# Shaping a minibinder for a cytochrome b5 domain

How can a small helical protein cover a surface where aromatic rings and a methionine lie among charged side chains? Burying nonpolar groups is generally favorable, but any polar group that loses its water needs a new partner. This site poses that problem on the target, a cytochrome b5 heme-binding domain-containing protein from Ostreococcus.

Target sequence: MATRDGDGDAATTFTPATLRALVERSNGALCAFACDGVVFDATLGKDFYGVGGPYAALNGRDATRALATMKINVSDADEALGARGLTEEELKTLGEWRAKFESKYPRLGTFERRGEGN

Starting binder sequence: DEIEDLEEQVKIAEKQLKPFKKLKEDGDEGAEEKLEIAYDEVEDFLEFLMKKFKKFMAKLASSSKPGRHARYHRLEKAYRKLLKLIEEFEKER

Folding the sequences together gives this model.
């Protein structure tokens, strides 16, 4: 498994804790959330994702389940499921959301939950 | 309750219009990029929400369970509110 020379790899793997810390440390300067394993920089949309915005509950969090189900205030337990157990229709909705975010927000890195691997 | 969820989602759609209108009034350098993002955010949410309403209304309309008339009326009221929000959004484009 070779890495490319000169790639300038800035890919960062976020966990729930590190994503939350990144947003909190910014003191409102950064909005970011995870969707389907990708962390997006949503700062251009901070009127929606920032304090007082309609999507503020998603800031600093894994929004996968909320977006797939169109429910902004999912429980922490449901959020931790990510995409697990979603219906085919919910997965299609999630994929459409991810594609829309890829078209308008920069990618900051990837997202995974600690302890899920071998 | 699925109707309560949809009603709440209409409230979220209503809240989206405030930051959108504010961005239109700003006129600051860089505001145009934020406004383009805001158009996309509002349009995307309204599109997904409209699909959910139409699907659930069709499901209720085809059901023979008791109490469906009252539930359909409640859902239709929320749907009419959504249609007014869409009209307001289109007027602001």
């Amino acid at each position: 498994m070779a890495t490319r020379d000169g790639d300038g790899d800035a890919a960062t793997t976020f966990t729930p804790a590190t994503l939350r810390a990144l947003v909190e440390r910014s003191n409102g300067a950064l909005c970011a959330f995870a969707c389907d394993g990708v962390v997006f920089d949503a700062t251009l949309g901070k009127d929606f994702y920032g304090v007082g915005g309609p999507y503020a509950a998603l800031n600093g969090r894994d929004a996968t389940r909320a977006l797939a189900t169109m429910k902004i205030n999912v429980s922490d337990a449901d959020e931790a499921l990510g995409a697990r157990g979603l219906t085919e229709e919910e997965l299609k909705t999630l994929g459409e959301w991810r594609a829309k975010f890829e078209s308008k927000y920069p990618r900051l890195g990837t997202f995974e939950r600690r302890g899920e691997g071998n | 309750d699925e109707i309560e969820d949809l009603e709440e989602q209409v409230k979220i759609a209503e809240k989206q219009l405030k930051p959108f209108k504010k961005l239109k009034e700003d006129g600051d350098e860089g505001a145009e990029e934020k406004l383009e993002i805001a158009y996309d955010e509002v349009e995307d949410f309204l599109e997904f929400l409209m699909k959910k309403f139409k699907k659930f209304m069709a499901k209720l309309a085809s059901s023979s369970k008791p109490g469906r008339h009252a539930r359909y009326h409640r859902l239709e009221k929320a749907y009419r509110k959504l249609l007014k929000l869409i009209e307001e959004f289109e007027k602001e484009r």

All structures here are computed, so every effect on binding is a prediction rather than a measurement.

Binder positions 5 to 23 lie in its first helix, and 33 to 55 in its second. Every swap is in the binder. Each candidate is made from and compared with the best design so far, initially the starting binder, and its swaps are kept only if it does better.

## E to W at position 33

What does a large aromatic ring do here? Predicted binding is reduced. Like the glutamate, W33 rests against target L44, so its bulk finds no new partner, while binder D40 loses its contact with target K104.

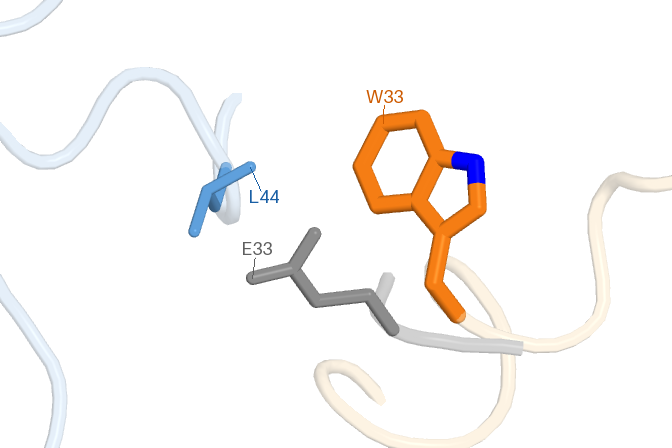
E to W at position 33 beside target L44, with the old side chain gray, the new one orange and target residues blue. Only one of the repeated predictions is pictured each time, with dashes for its possible hydrogen bonds; some don't hold up in repeat predictions, and the text doesn't count them.

## Q to D at position 9

Can a short acid replace this amide? The modelled interaction gets weaker. Binder Q9 hydrogen-bonds to the backbone of target M70, whereas D9 only grazes that residue, plausibly because aspartate lacks a side-chain donor. Packing also thins elsewhere, although binder E47 and K51 gain salt bridges to target K100 and E96.

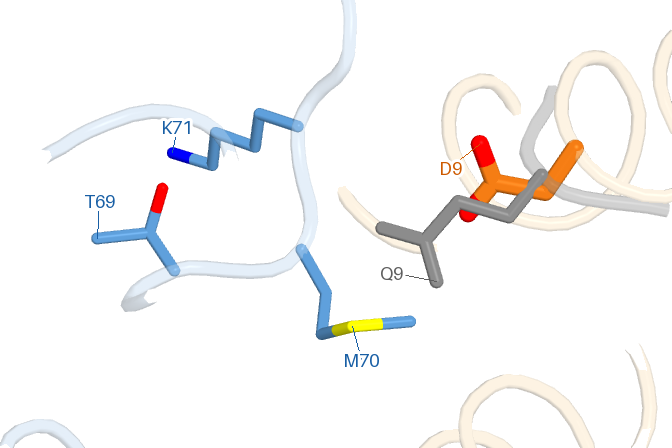
Q to D at position 9, with target T69, M70 and K71.

## A to V at position 38, D to Q at 44, F to W at 45

How do larger side chains fare along the second helix? Together they are predicted to be deleterious. V38 adds target G45, and W45 reaches well beyond target M70 into a hydrophobic patch. However, Q44 trades salt bridges with target K100 and K104 for a hydrogen bond to K100. Lost charge pairing may outweigh the added packing.

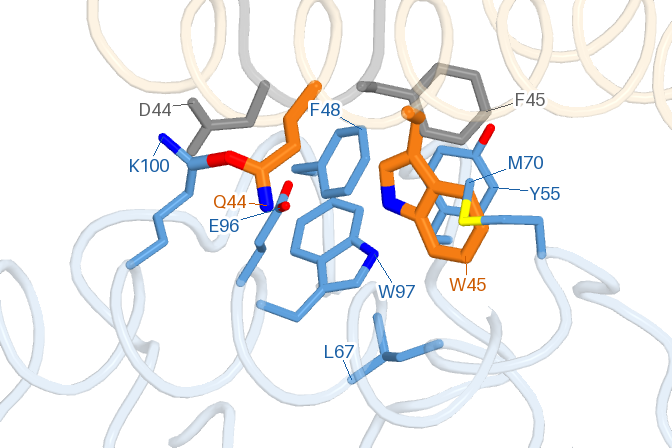
F to W at position 45 and D to Q at 44, with target Y55, M70, W97 and K100.

## I to Q at position 37, L to H at 49, K to E at 51

What follows from added polarity and a reversed charge? Predicted binding is much weaker, and no reliable complex emerges. Binder I37 ordinarily lies against target L44, K104 and Y105, while the other two positions hardly reach the target. That makes position 37 a suspect, without isolating it.

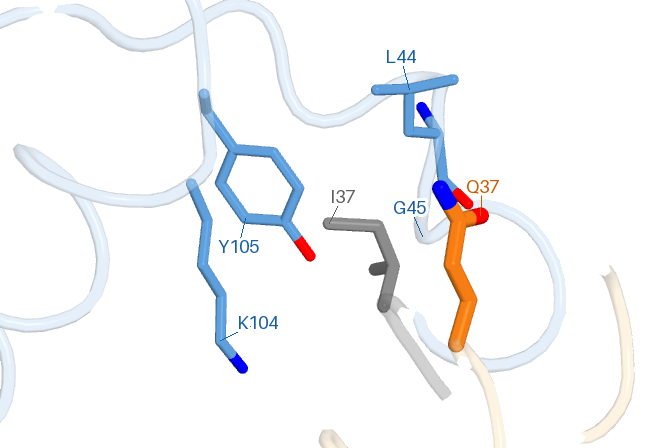
I to Q at position 37, with target L44, K104 and Y105.

## E to Y at position 47

Does tyrosine suit the edge of the interface? The swap is predicted to be deleterious. Binder E47 only brushes target K100, and Y47 finds no lasting partner. Removing an acid near a lysine may matter, but the contacts explain little.

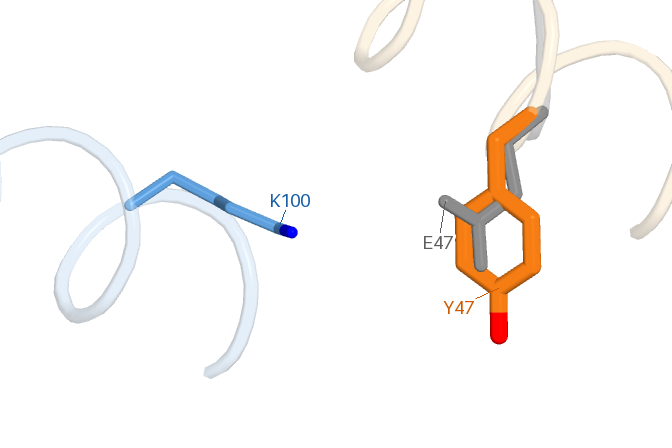
E to Y at position 47, with target K100.

## I to L at position 12, Q to W at 16, F to W at 48

What happens with a leucine and two tryptophans? The modelled interaction gets much weaker. L12 adds target P54, but W16 gives up contact with target F48 and a hydrogen bond to target Y55. The binder's own F48 meets target M70, E96, W97 and K100, whereas W48 meets only M70 and T93. The larger rings may fit poorly.

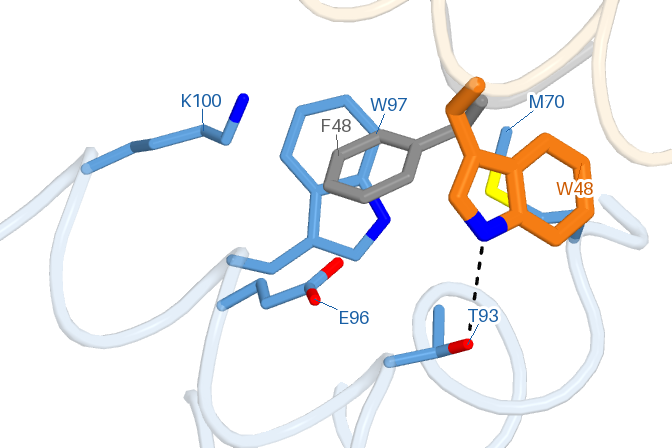
F to W at position 48, with target M70, T93, E96, W97 and K100.

## F to D at position 48

Can an acid stand in for this ring? Predicted binding is greatly reduced, and the binder's placement becomes uncertain. Aspartate cannot cover target M70 and W97 as phenylalanine does, and it would bring negative charge near target E96. This lone swap suggests that the ring is an anchor.

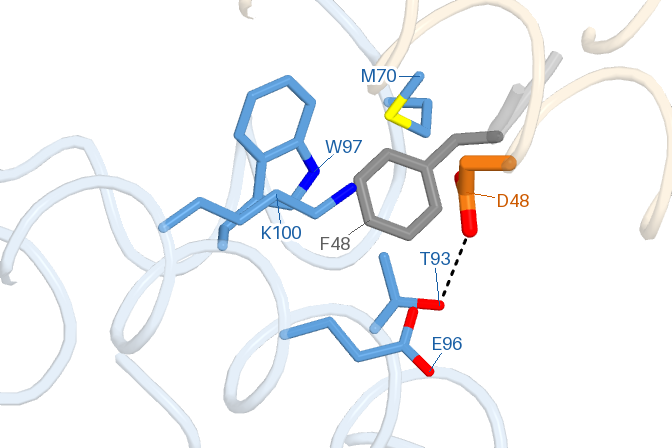
F to D at position 48, with target M70, E96, W97 and K100.

## I to E at position 37, D to E at 40, K to M at 52

How does a more negative second helix fare? Predicted binding is far weaker, with no dependable arrangement of the chains. Binder I37 and D40 both normally touch target K104, while binder K52 skims target T69 and M70. Despite the nearby lysine, glutamate may be a poor substitute for isoleucine's nonpolar surface, though the effects cannot be separated.

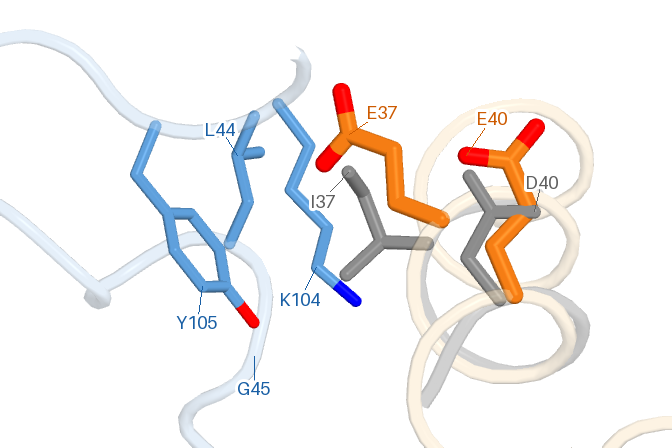
I to E at position 37 and D to E at 40, overlaid on the earlier design's pose, with target L44, K104 and Y105.

## K to R at position 34, D to E at 44, F to Y at 45

What do conservative swaps achieve? The modelled interaction weakens. R34 forms a salt bridge with target D47 but approaches the like charge of target K46, and Y45 adds target Y55. E44 keeps the bridge to target K100 and loses the one to K104. Preserving a charge need not preserve its pairing.

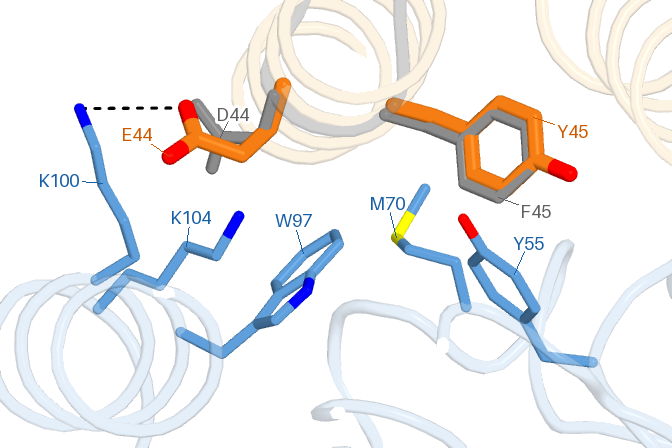
D to E at position 44 and F to Y at 45, with target Y55, M70, K100 and K104.

## L to N at position 23, L to V at 49, K to N at 55

Do these peripheral swaps matter? They are predicted to be deleterious. None of the new residues holds a contact with the target. The leucines contribute little direct contact to begin with, but binder K55's salt bridge to target E89 disappears, as does packing by binder D5 and D40. Which loss matters is unclear.

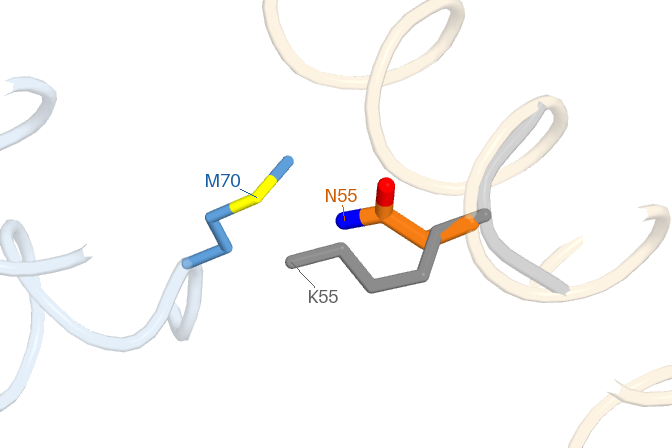
K to N at position 55, with the old binder overlaid on the new pose and target M70 drawn.

## P to G at position 19, F to Y at 48, L to H at 49

What comes of a glycine and two polar rings? Predicted binding is sharply reduced, leaving no trustworthy complex. Glycine removes the ring that lies against target D47 and F48, tyrosine adds a hydroxyl to the ring facing target W97, and histidine replaces a leucine near target M70. Any of these could contribute.

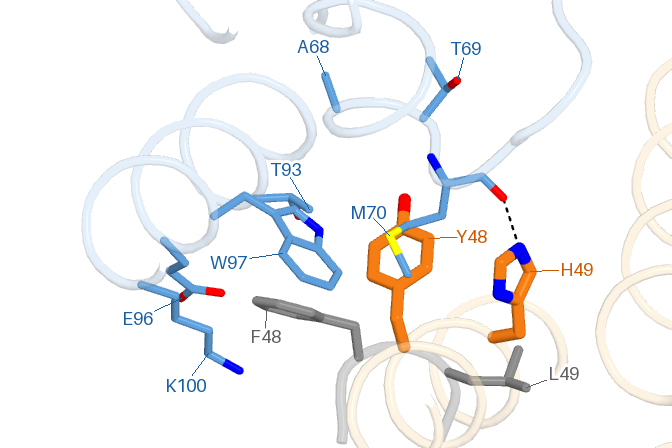
F to Y at position 48 and L to H at 49, with target M70, E96, W97 and K100.

## Q to E at position 9, L to H at 23, D to Y at 44

What if one helix gains an acid and the other loses one? The modelled interaction gets far weaker. E9 loses the hydrogen bond to target M70, and H23 stays marginal. Y44 still lies against target W97 and K100 but cannot form salt bridges. Losing polar links on both helices is a plausible cause.

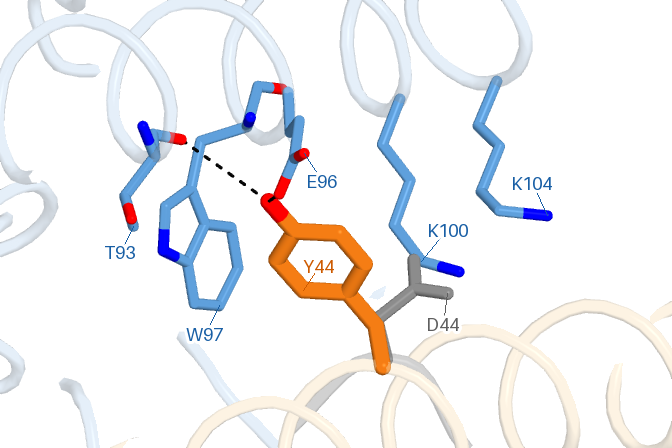
D to Y at position 44, with target W97, K100 and K104.

## E to S at position 41

Is a small hydroxyl enough here? The swap is predicted to be strongly deleterious, and the binder has no well-defined placement. Binder E41 contacts target F48, hydrogen-bonds to target Y49 and Y105, and pairs with target K104. Serine probably lacks both the reach and the charge for this network.

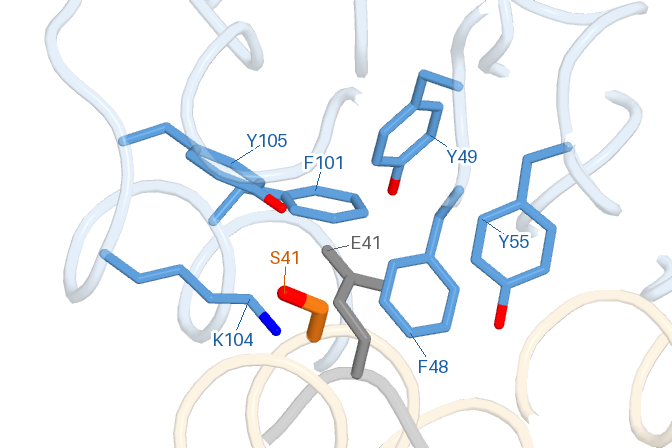
E to S at position 41, overlaid on the earlier design's pose, with target F48, Y49, K104 and Y105.

## Q to H at position 9, K to Q at 34, E to K at 41

How does the site respond to rearranged charges? Predicted binding is much weaker, and the new contacts cannot be read reliably. K41 would put a positive charge where glutamate pairs with target K104. That fits the serine result, although the other swaps, near target M70 and L44, may contribute.

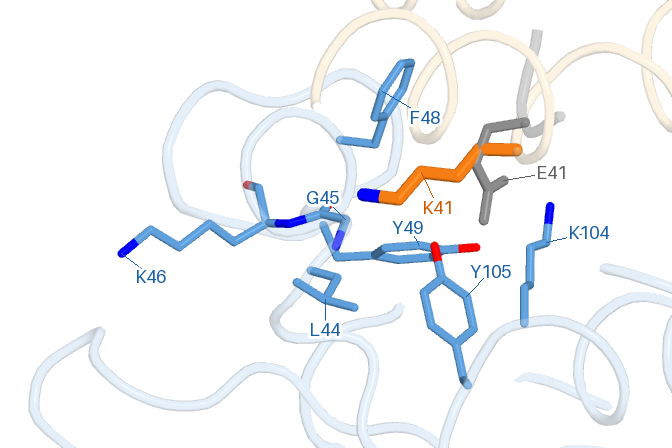
E to K at position 41, overlaid on the earlier design's pose, with target Y49, K104 and Y105.

## I to R at position 37

Can arginine's long chain do isoleucine's job? Predicted binding is reduced. R37 keeps target L44 but loses target K104 and Y105. Together with the glutamine and glutamate candidates, this suggests a preference for a compact nonpolar side chain.

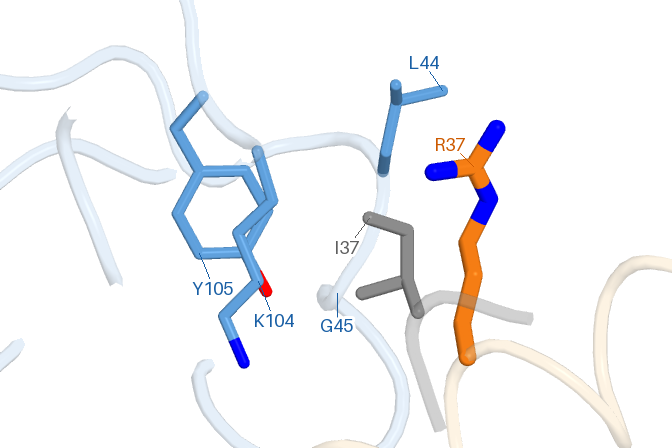
I to R at position 37, with target L44, K104 and Y105.

## Q to R at position 9, K to R at 51, K to S at 52

What do two arginines and a serine bring? The modelled interaction gets weaker. R9 hydrogen-bonds to the backbones of target T69 and M70, R51 pairs with target E96, and S52 remains marginal. The added bonds do not explain the outcome, but the arginines' proximity to target K71 and K92 may carry a cost.

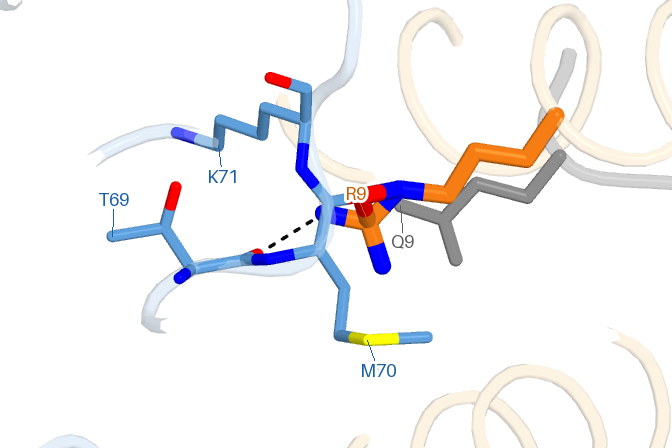
Q to R at position 9, with target T69, M70 and K71.

## Q to N at position 9

What does shortening the amide do? Predicted binding is much stronger, and this becomes the best design so far. N9 keeps the hydrogen bond to target M70's backbone without glutamine's packing. Binder E41 gains contact with target Y55, and binder E47 and K51 bridge to target K100 and E96, while binder D44 loses target W97.

Those bridges also appear with aspartate at position 9, so they seem insufficient alone. A short, neutral donor may let the helices settle better while holding the backbone bond.

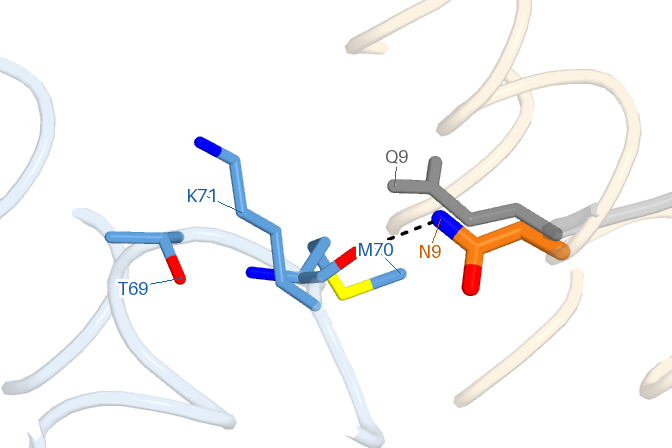
Q to N at position 9, with target T69, M70 and K71.

## Q to A at position 16, P to T at 19, F to Y at 20

With N9 in place, how does reworking the first helix fare? Predicted binding is improved, and all three swaps are carried forward. A16 packs against target Y55 instead of hydrogen-bonding to it, T19 retains target D47 and F48, and position 20 stays peripheral. Binder I12 gains target P54, binder K15 hydrogen-bonds to target G52's backbone, and binder E41 gains a backbone hydrogen bond with target Y55. A smaller side chain and the removal of proline may ease the helix into place, but no swap is isolated.

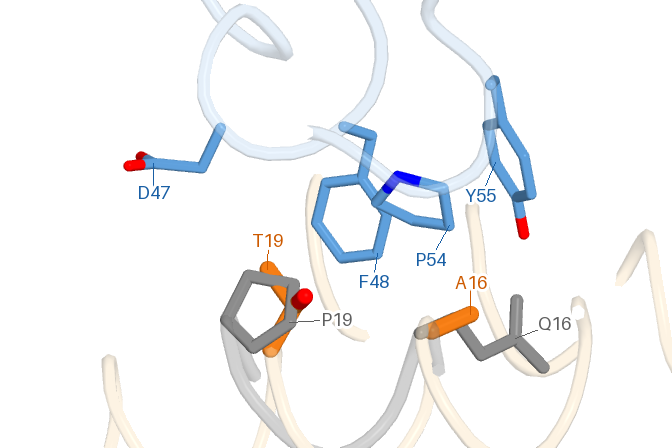
Q to A at position 16 and P to T at 19, with target D47, F48, P54 and Y55.

## K to A at position 55

What happens when this lysine is trimmed? The swap is predicted to be roughly neutral and is not kept. A55 loses the salt bridge to target E89 and scarcely reaches it. This outlying pair seems to add little, perhaps because water competes for both charges.

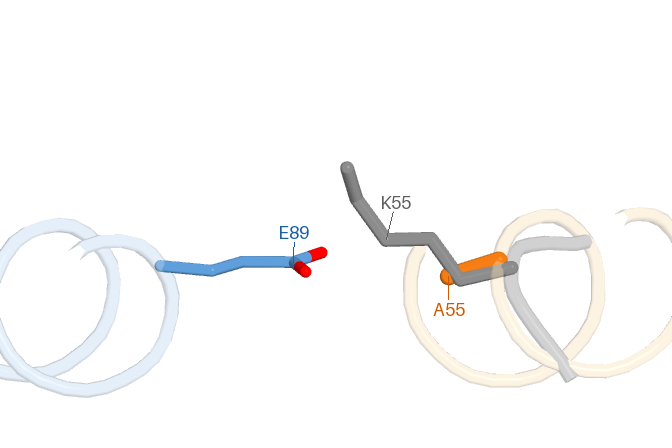
K to A at position 55, with target E89.

## The resulting design

The overall best design carries Q to N at position 9, Q to A at 16, P to T at 19 and F to Y at 20. Its predicted binding is much stronger than the starting binder's, and its interface is modelled with confidence.

Final binder sequence: DEIEDLEENVKIAEKALKTYKKLKEDGDEGAEEKLEIAYDEVEDFLEFLMKKFKKFMAKLASSSKPGRHARYHRLEKAYRKLLKLIEEFEKER

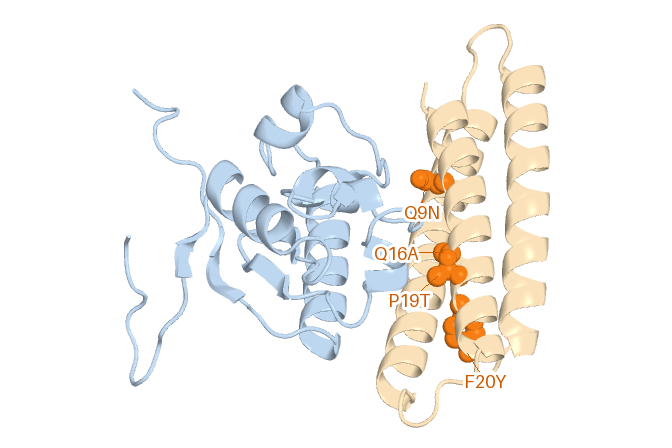
The final complex, with the target pale blue, the binder pale orange and side chains that differ from the start as orange spheres.

## What this target wants from a binder

On the binder's second helix, the predictions favor glutamate at 41 for target Y49, Y105 and K104, and phenylalanine at 48 against target M70 and W97. They also favor nonpolar isoleucine at 37. Aspartate at 44 appears suited to bridging target K100 and K104, although that evidence comes only from combined swaps.

On the first helix, they favor a short neutral amide at 9 for target M70's backbone. Alanine at 16, threonine at 19 and tyrosine at 20 are favored as a set near target F48.

The predictions argue against shrinking or reversing the acid at binder position 41, placing acids at 9 or 48, and putting charge at 37. Extra bulk or extra contacts are no assurance of stronger predicted binding: the length and chemistry of each side chain appear to count for more.